The target, a carrier domain-containing protein from Corallococcus llansteffanensis: MMRPELRNTVIDEVMKRVRAGMAAPPDDGAELASLGIDSMDIITILTNLEKRAGLDFDRIVGLTPPKTLEDLLTMVEGACA

The starting design, a 65-residue minibinder: SKEEEIKRLIEEISEIVEEIGLPGLAEWWEWLVEDVYALPEEKDKAIPVLRIVRAKVKRILRKRQ

Here is the predicted structure of the unmutated complex.
Amino acid sequence: MMRPELRNTVIDEVMKRVRAGMAAPPDDGAELASLGIDSMDIITILTNLEKRAGLDFDRIVGLTPPKTLEDLLTMVEGACA
Amino acid sequence: SKEEEIKRLIEEISEIVEEIGLPGLAEWWEWLVEDVYALPEEKDKAIPVLRIVRAKVKRILRKRQ
């Protein structure tokens, strides 16, 4: 179960990088590519979460890339204590 | 040039990713390389990201030795 403050931090980073005109957070099932988020954006998001939330890159390096927002949220939850 | 720096970074990181040998990491790396080449107008965006990735994979390799 993800802590609300961690979820909000992830959503904040994602919303900074979604395609223009999106006023509200997407559903968790939304594909990251459909939001205009490329792999460079994902690296930037994770790097910022390392600083903001103590994300441990060592915990994610062996995982497959996230396709959806839910995948990203699950990955971040598992990499933050 | 920026193109030469990107090529050099990709070649260096590719060797490290291959040496680490994690299939998941290789999948991430392939996806990142595809996006870097698909978006040539964003060379300024790519270089900082590649430098971050280089630092991360170098650290991972050291820990596994």
């Amino acid at each position: 179960m993800m802590r609300p403050e961690l979820r909000n931090t992830v959503i904040d980073e994602v919303m900074k990088r979604v395609r223009a005109g999106m006023a509200a957070p997407p559903d968790d099932g939304a594909e990251l590519a459909s939001l205009g988020i490329d792999s460079m954006d994902i690296i930037t998001i994770l790097t910022n979460l390392e600083k903001r939330a103590g994300l441990d890159f060592d915990r994610i390096v062996g995982l497959t890339p996230p396709k959806t927002l839910e995948d990203l949220l699950t990955m971040v939850e598992g990499a933050c204590a | 040039s920026k193109e030469e720096e990107i090529k050099r970074l990709i070649e260096e990181i590719s060797e490290i990713v291959e040496e680490i040998g994690l299939p998941g990491l290789a999948e991430w790396w392939e996806w990142l390389v595809e996006d870097v080449y698909a978006l040539p107008e964003e060379k300024d965006k790519a270089i900082p990201v590649l430098r971050i990735v280089r630092a991360k994979v170098k650290r991972i390799l050291r820990k596994r030795q």

The site on the target is largely helical, with a nonpolar surface formed by M40, I42, I43, L46 and F57. The acidic D38, D41, E50 and D58 border it, as does a loop running from G62 to P66. The binder meets this surface mainly with its second and third helices. All structures here are computed, and calculation alone decides whether a mutation strengthens, weakens or maintains binding. Each mutant is built on, and compared with, the best design so far, called the template.

The first mutant combines E27K, W29F and L39H. In helix 2, E27 rests on the target's P65 and W29 makes no lasting contact, while the binder's loop residue L39 grazes the target's D38 and M40. The set is predicted to be helpful and becomes the template. The new side chains make much the same contacts as the old, though the binder's L32 takes over the target's I43 from W28. Added positive charge may suit this acidic target, but no single mutation can be credited.

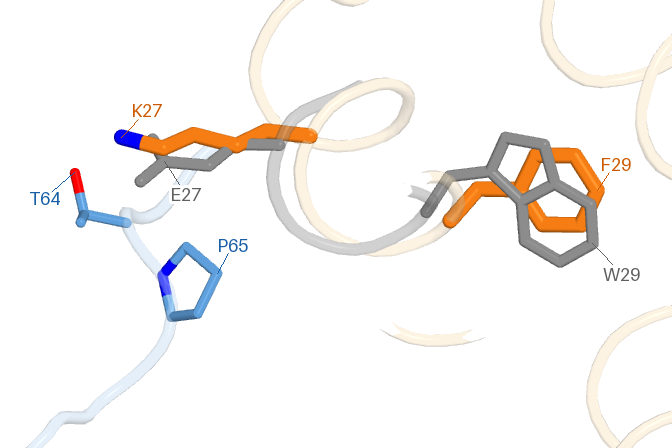
E27K and W29F near the target's T64 and P65, with old side chains in gray, new ones in orange and target residues in blue. Dashes in these pictures mark polar contacts in a single prediction; only those that persist from model to model count as bonds in the text.

Y37R and H39Q follow, replacing a tyrosine with no stable target contact and the histidine that brushes the target's D38 and M40. This pair is predicted to be helpful and is carried forward. Q39 forms a hydrogen bond to the target's D38, and the binder's E42 no longer lies near that like charge. Both effects may contribute, as may the charge of R37, although it makes no steady contact.

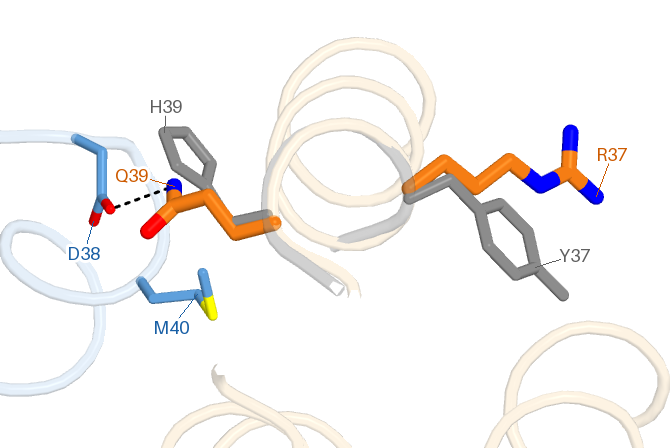
H39Q and Y37R with the target's D38 and M40.

L32Y alters a helix 2 leucine that lies against the target's M40 and I43. It is predicted to be very harmful. The tyrosine keeps those partners and also reaches S39, so the likely problem is a bulky, polar-tipped ring in a space suited to leucine.

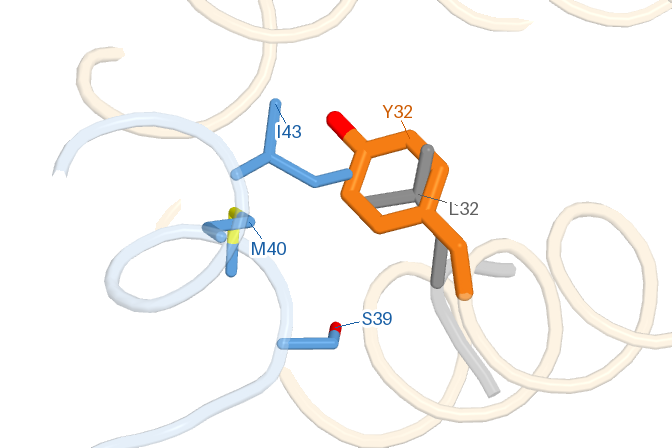
L32Y with the target's S39, M40 and I43.

L32N puts a small amide in place of the same leucine. This too is predicted to be strongly harmful. Asparagine hydrogen-bonds to the target's S39 and still touches I43, but loses M40. A polar bond apparently cannot compensate for lost nonpolar packing here.

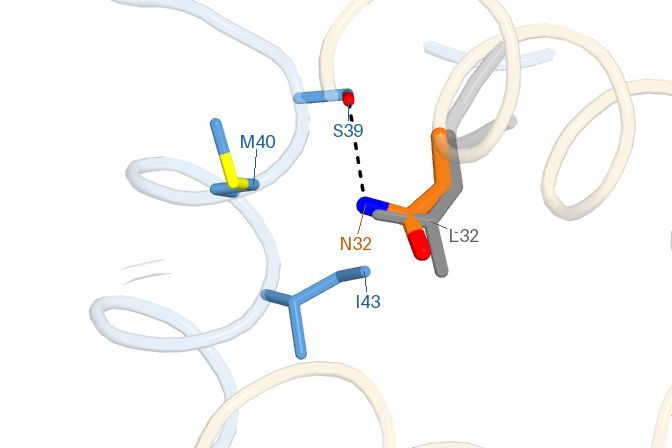
L32N with the target's S39, M40 and I43.

The binder's D35, in helix 2, hydrogen-bonds to the side chain and backbone of the target's S39, while sitting near the like-charged D38. Its mutation D35L is predicted to be very harmful. Leucine touches the target's D38, S39 and M40 but cannot form those bonds, and the binder's Q39 loses its bond to D38. Aspartate probably caps the exposed backbone at the start of the target helix, a role worth more than relief of the repulsion.

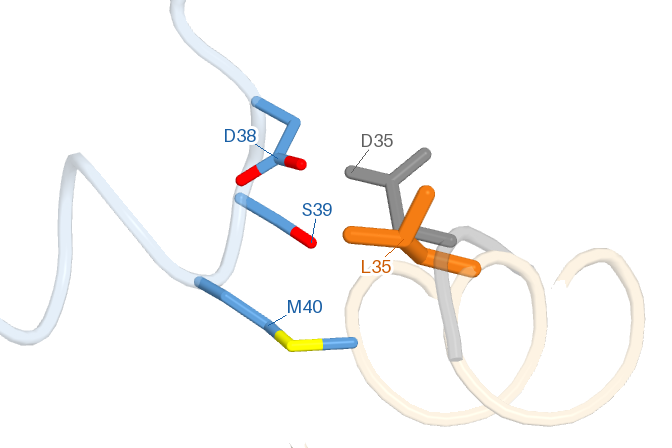
D35L with the target's D38, S39 and M40.

W28L replaces a helix 2 tryptophan that nestles among the target's I42, L46, I60, P65, P66 and M75 and hydrogen-bonds to the backbone of L63. The mutation is predicted to be severely harmful. Leucine reaches only P65, presumably leaving the pocket empty, and has no counterpart to the indole NH.

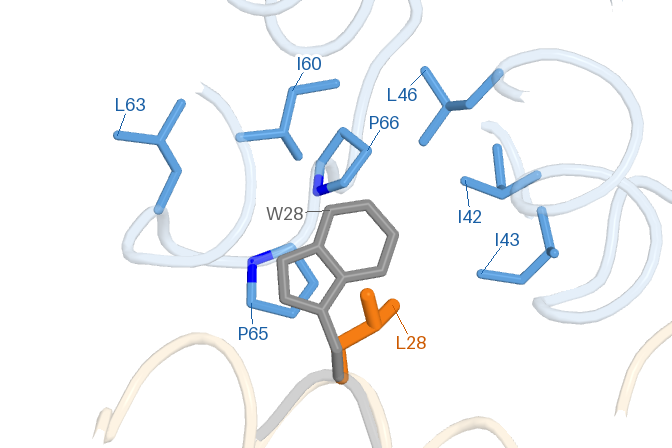
W28L with the target's I42, I43, L46, I60, L63, P65 and P66.

The next mutant carries L22M, W31S and I52N. The loop residue L22 contacts the target's V61, W31 in helix 2 covers S39, I42 and P65, and I52 in helix 3 meets T47. Together the mutations are predicted to be harmful. M22 stays on V61, while S31 has only a backbone hydrogen bond to S39, and N52 exchanges packing against T47 for a hydrogen bond. Lost nonpolar coverage is a plausible cause, though it cannot be assigned to one position.

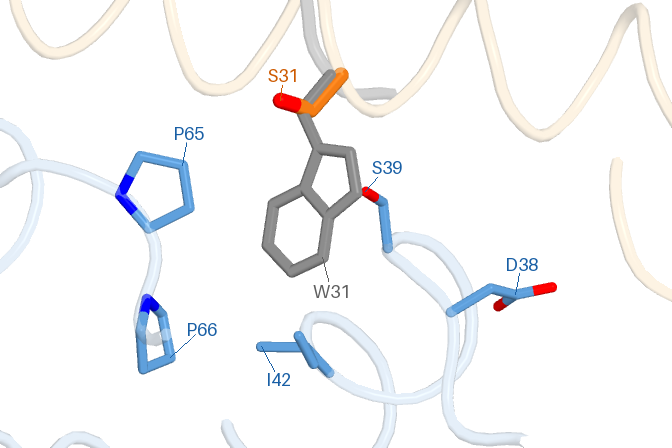
W31S with the target's D38, S39, I42, P65 and P66.

G24P, D35N and V49Y change a glycine skimming the target's V61 to L63, the aspartate bonded to S39, and a helix 3 valine set against M40 and I43. The combination is predicted to be very harmful. No reliable bound arrangement emerges, so the new contacts are unknown. Backbone strain from proline, weaker capping by asparagine and crowding by tyrosine are all possible.

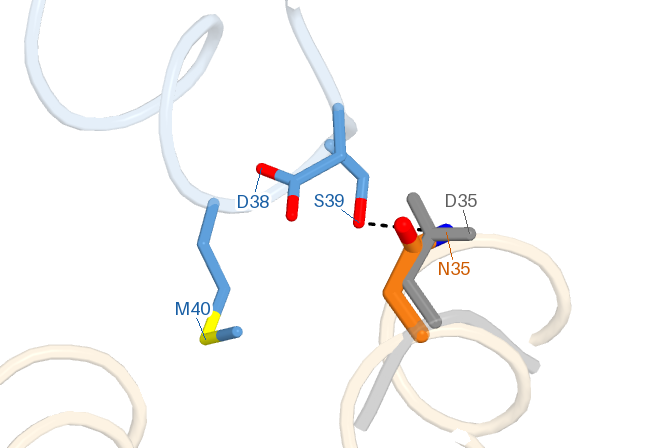
D35N with the target's D38, S39 and M40.

In the mutant with K27H, A46L and K56R, the original residues respectively touch the target's P65, graze M40, and pair with E50 while leaning on F57. This set is predicted to be highly harmful. H27 and R56 preserve their contacts, and L46 now presses against M40. However, the binder's L32 and V36 lose M40, and its K45 loses a salt bridge to D38. The larger residue at binder position 46 may displace its neighbours, but it is not tested alone.

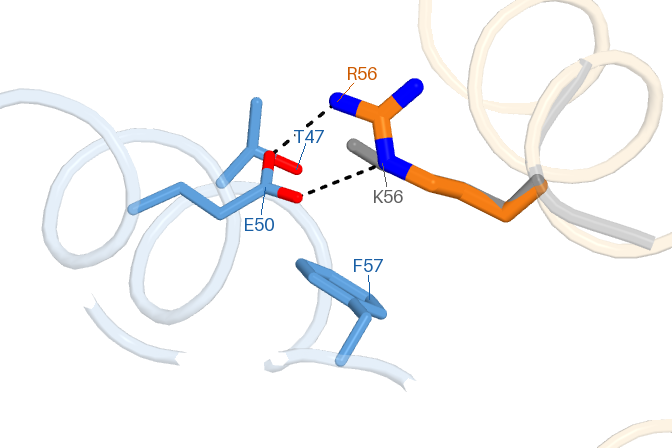
K56R with the target's T47, E50 and F57.

L25Y and D35F are made together in helix 2, where L25 shares a backbone hydrogen bond with the target's V61 and D35 bonds to S39. The pair is predicted to be very harmful. Y25 lies against V61 without the backbone bond, and F35 touches D38 and M40 but gives up S39. As with D35L, the bond from the binder's Q39 also disappears, which suggests that a nonpolar residue at position 35 disrupts this polar cluster.

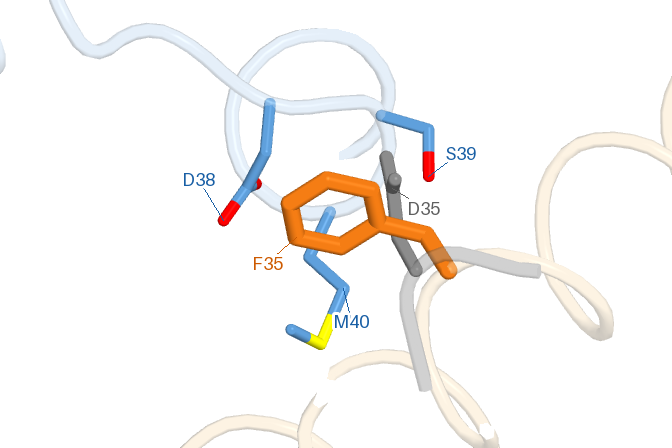
D35F with the target's D38, S39 and M40.

K27L, V36D and I52Q replace residues in contact with the target's P65, M40 and T47, respectively. The prediction is that they are strongly harmful. Each new residue keeps the same partner, so the contacts alone do not explain the result. Placing aspartate against the nonpolar M40, near the target's acidic residues, is one possible cost.

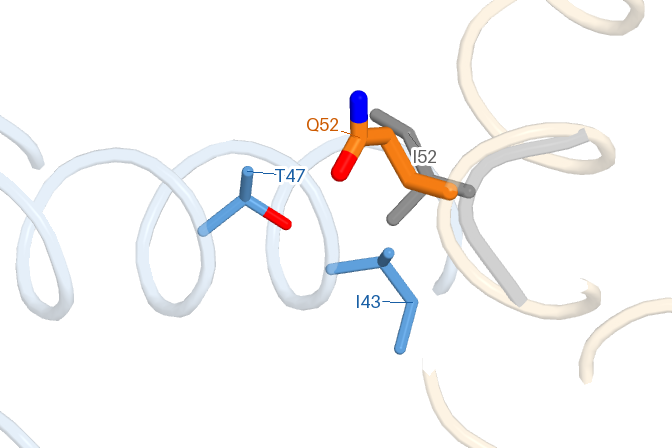
I52Q with the target's I43 and T47.

G24N adds a side chain early in helix 2, where glycine only skims the target's V61, G62 and L63. It is predicted to be helpful, and the mutant becomes the template. N24 hydrogen-bonds to the backbone of G62 and fits against G62, L63 and T64, while the binder's L25 gains side-chain contact with V61. The small amide seems well matched to the exposed backbone of this loop.

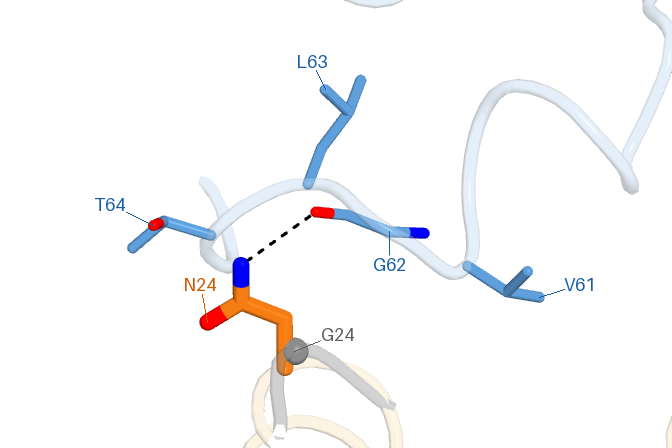
G24N with the target's V61, G62, L63 and T64.

E11D alters a helix 1 residue away from the interface, and the accompanying K27A shortens the lysine on the target's P65. The pair is predicted to be harmless but brings no gain, so the template stands. A27 still touches P65, suggesting that this contact needs neither length nor charge.

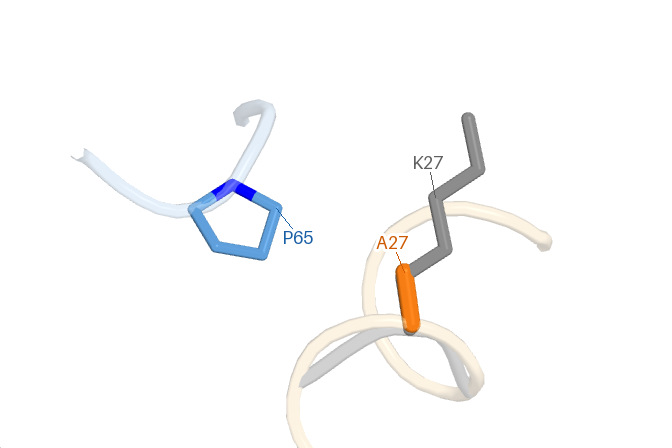
K27A with the target's P65.

K56H replaces the helix 3 lysine that forms a salt bridge with the target's E50 and rests on F57. This mutation is predicted to be neutral and is not adopted. Histidine keeps F57 but loses the bridge. Either that bridge contributes little, or a new one between the binder's R59 and the target's D58 offsets it.

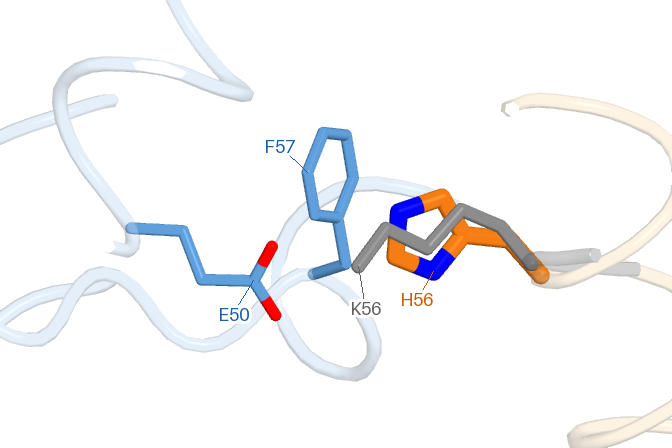
K56H with the target's E50 and F57.

L25F and L32V change the leucines that meet the target's V61 and its M40 and I43, respectively. They are predicted to be harmful. F25 retains both the packing and the backbone bond with V61, whereas V32 loses M40 and only grazes S39 and I43. Valine is probably too short, consistent with the other mutants at position 32, although L25F may share the blame.

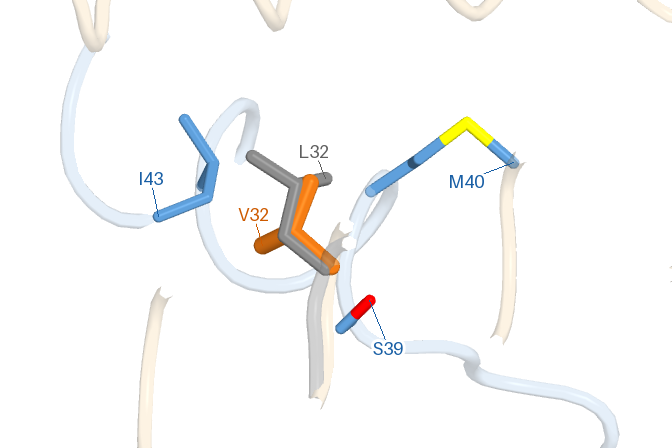
L32V with the target's S39, M40 and I43.

L22V shortens a loop residue that by now only brushes the target's V61. It is predicted to be harmless, and the template is unchanged. Valine makes similarly faint contact with V61 and G62, so this position appears peripheral.

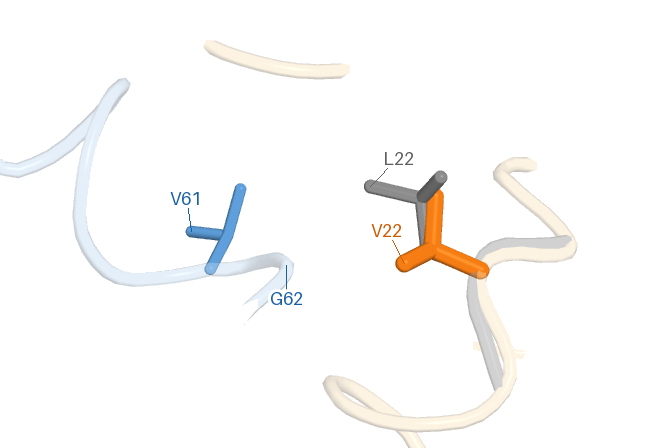
L22V with the target's V61 and G62.

The best design overall carries G24N, E27K, W29F, Y37R and L39Q. It is predicted to bind far better than the starting design, with a confidently modelled interface.

Its sequence is: SKEEEIKRLIEEISEIVEEIGLPNLAKWFEWLVEDVRAQPEEKDKAIPVLRIVRAKVKRILRKRQ

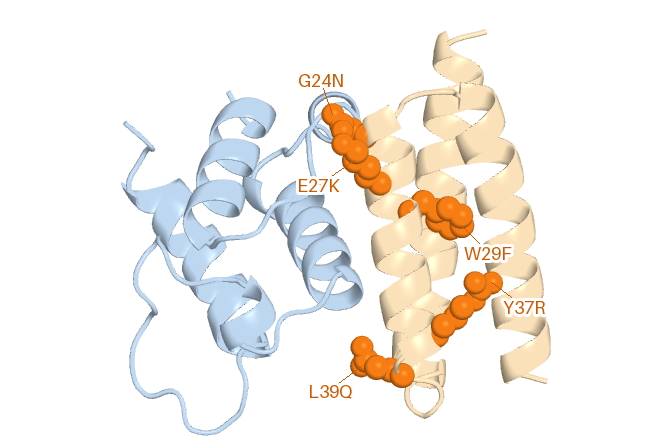
The final complex, with the target in pale blue, the binder in pale orange and side chains that differ from the start as orange spheres.

Against this target, the predictions favor a binder anchored by helix 2. It needs tryptophan at position 28 to fill the pocket beside the target's P65 and P66, leucine at 32 against M40 and I43, and aspartate at 35 to bond with S39. At the edges, asparagine at 24 suits the target's G62 loop, and glutamine at 39, introduced alongside R37, reaches D38. The binder's W31, V36, V49 and I52 extend the nonpolar surface and seem worth keeping, although they are changed only in combinations. Binder positions 22, 27 and 56 tolerate some substitution. The predictions disfavor shrinking W28, making position 32 bulkier, shorter or polar, and trading the hydrogen bonds of D35 for nonpolar contact.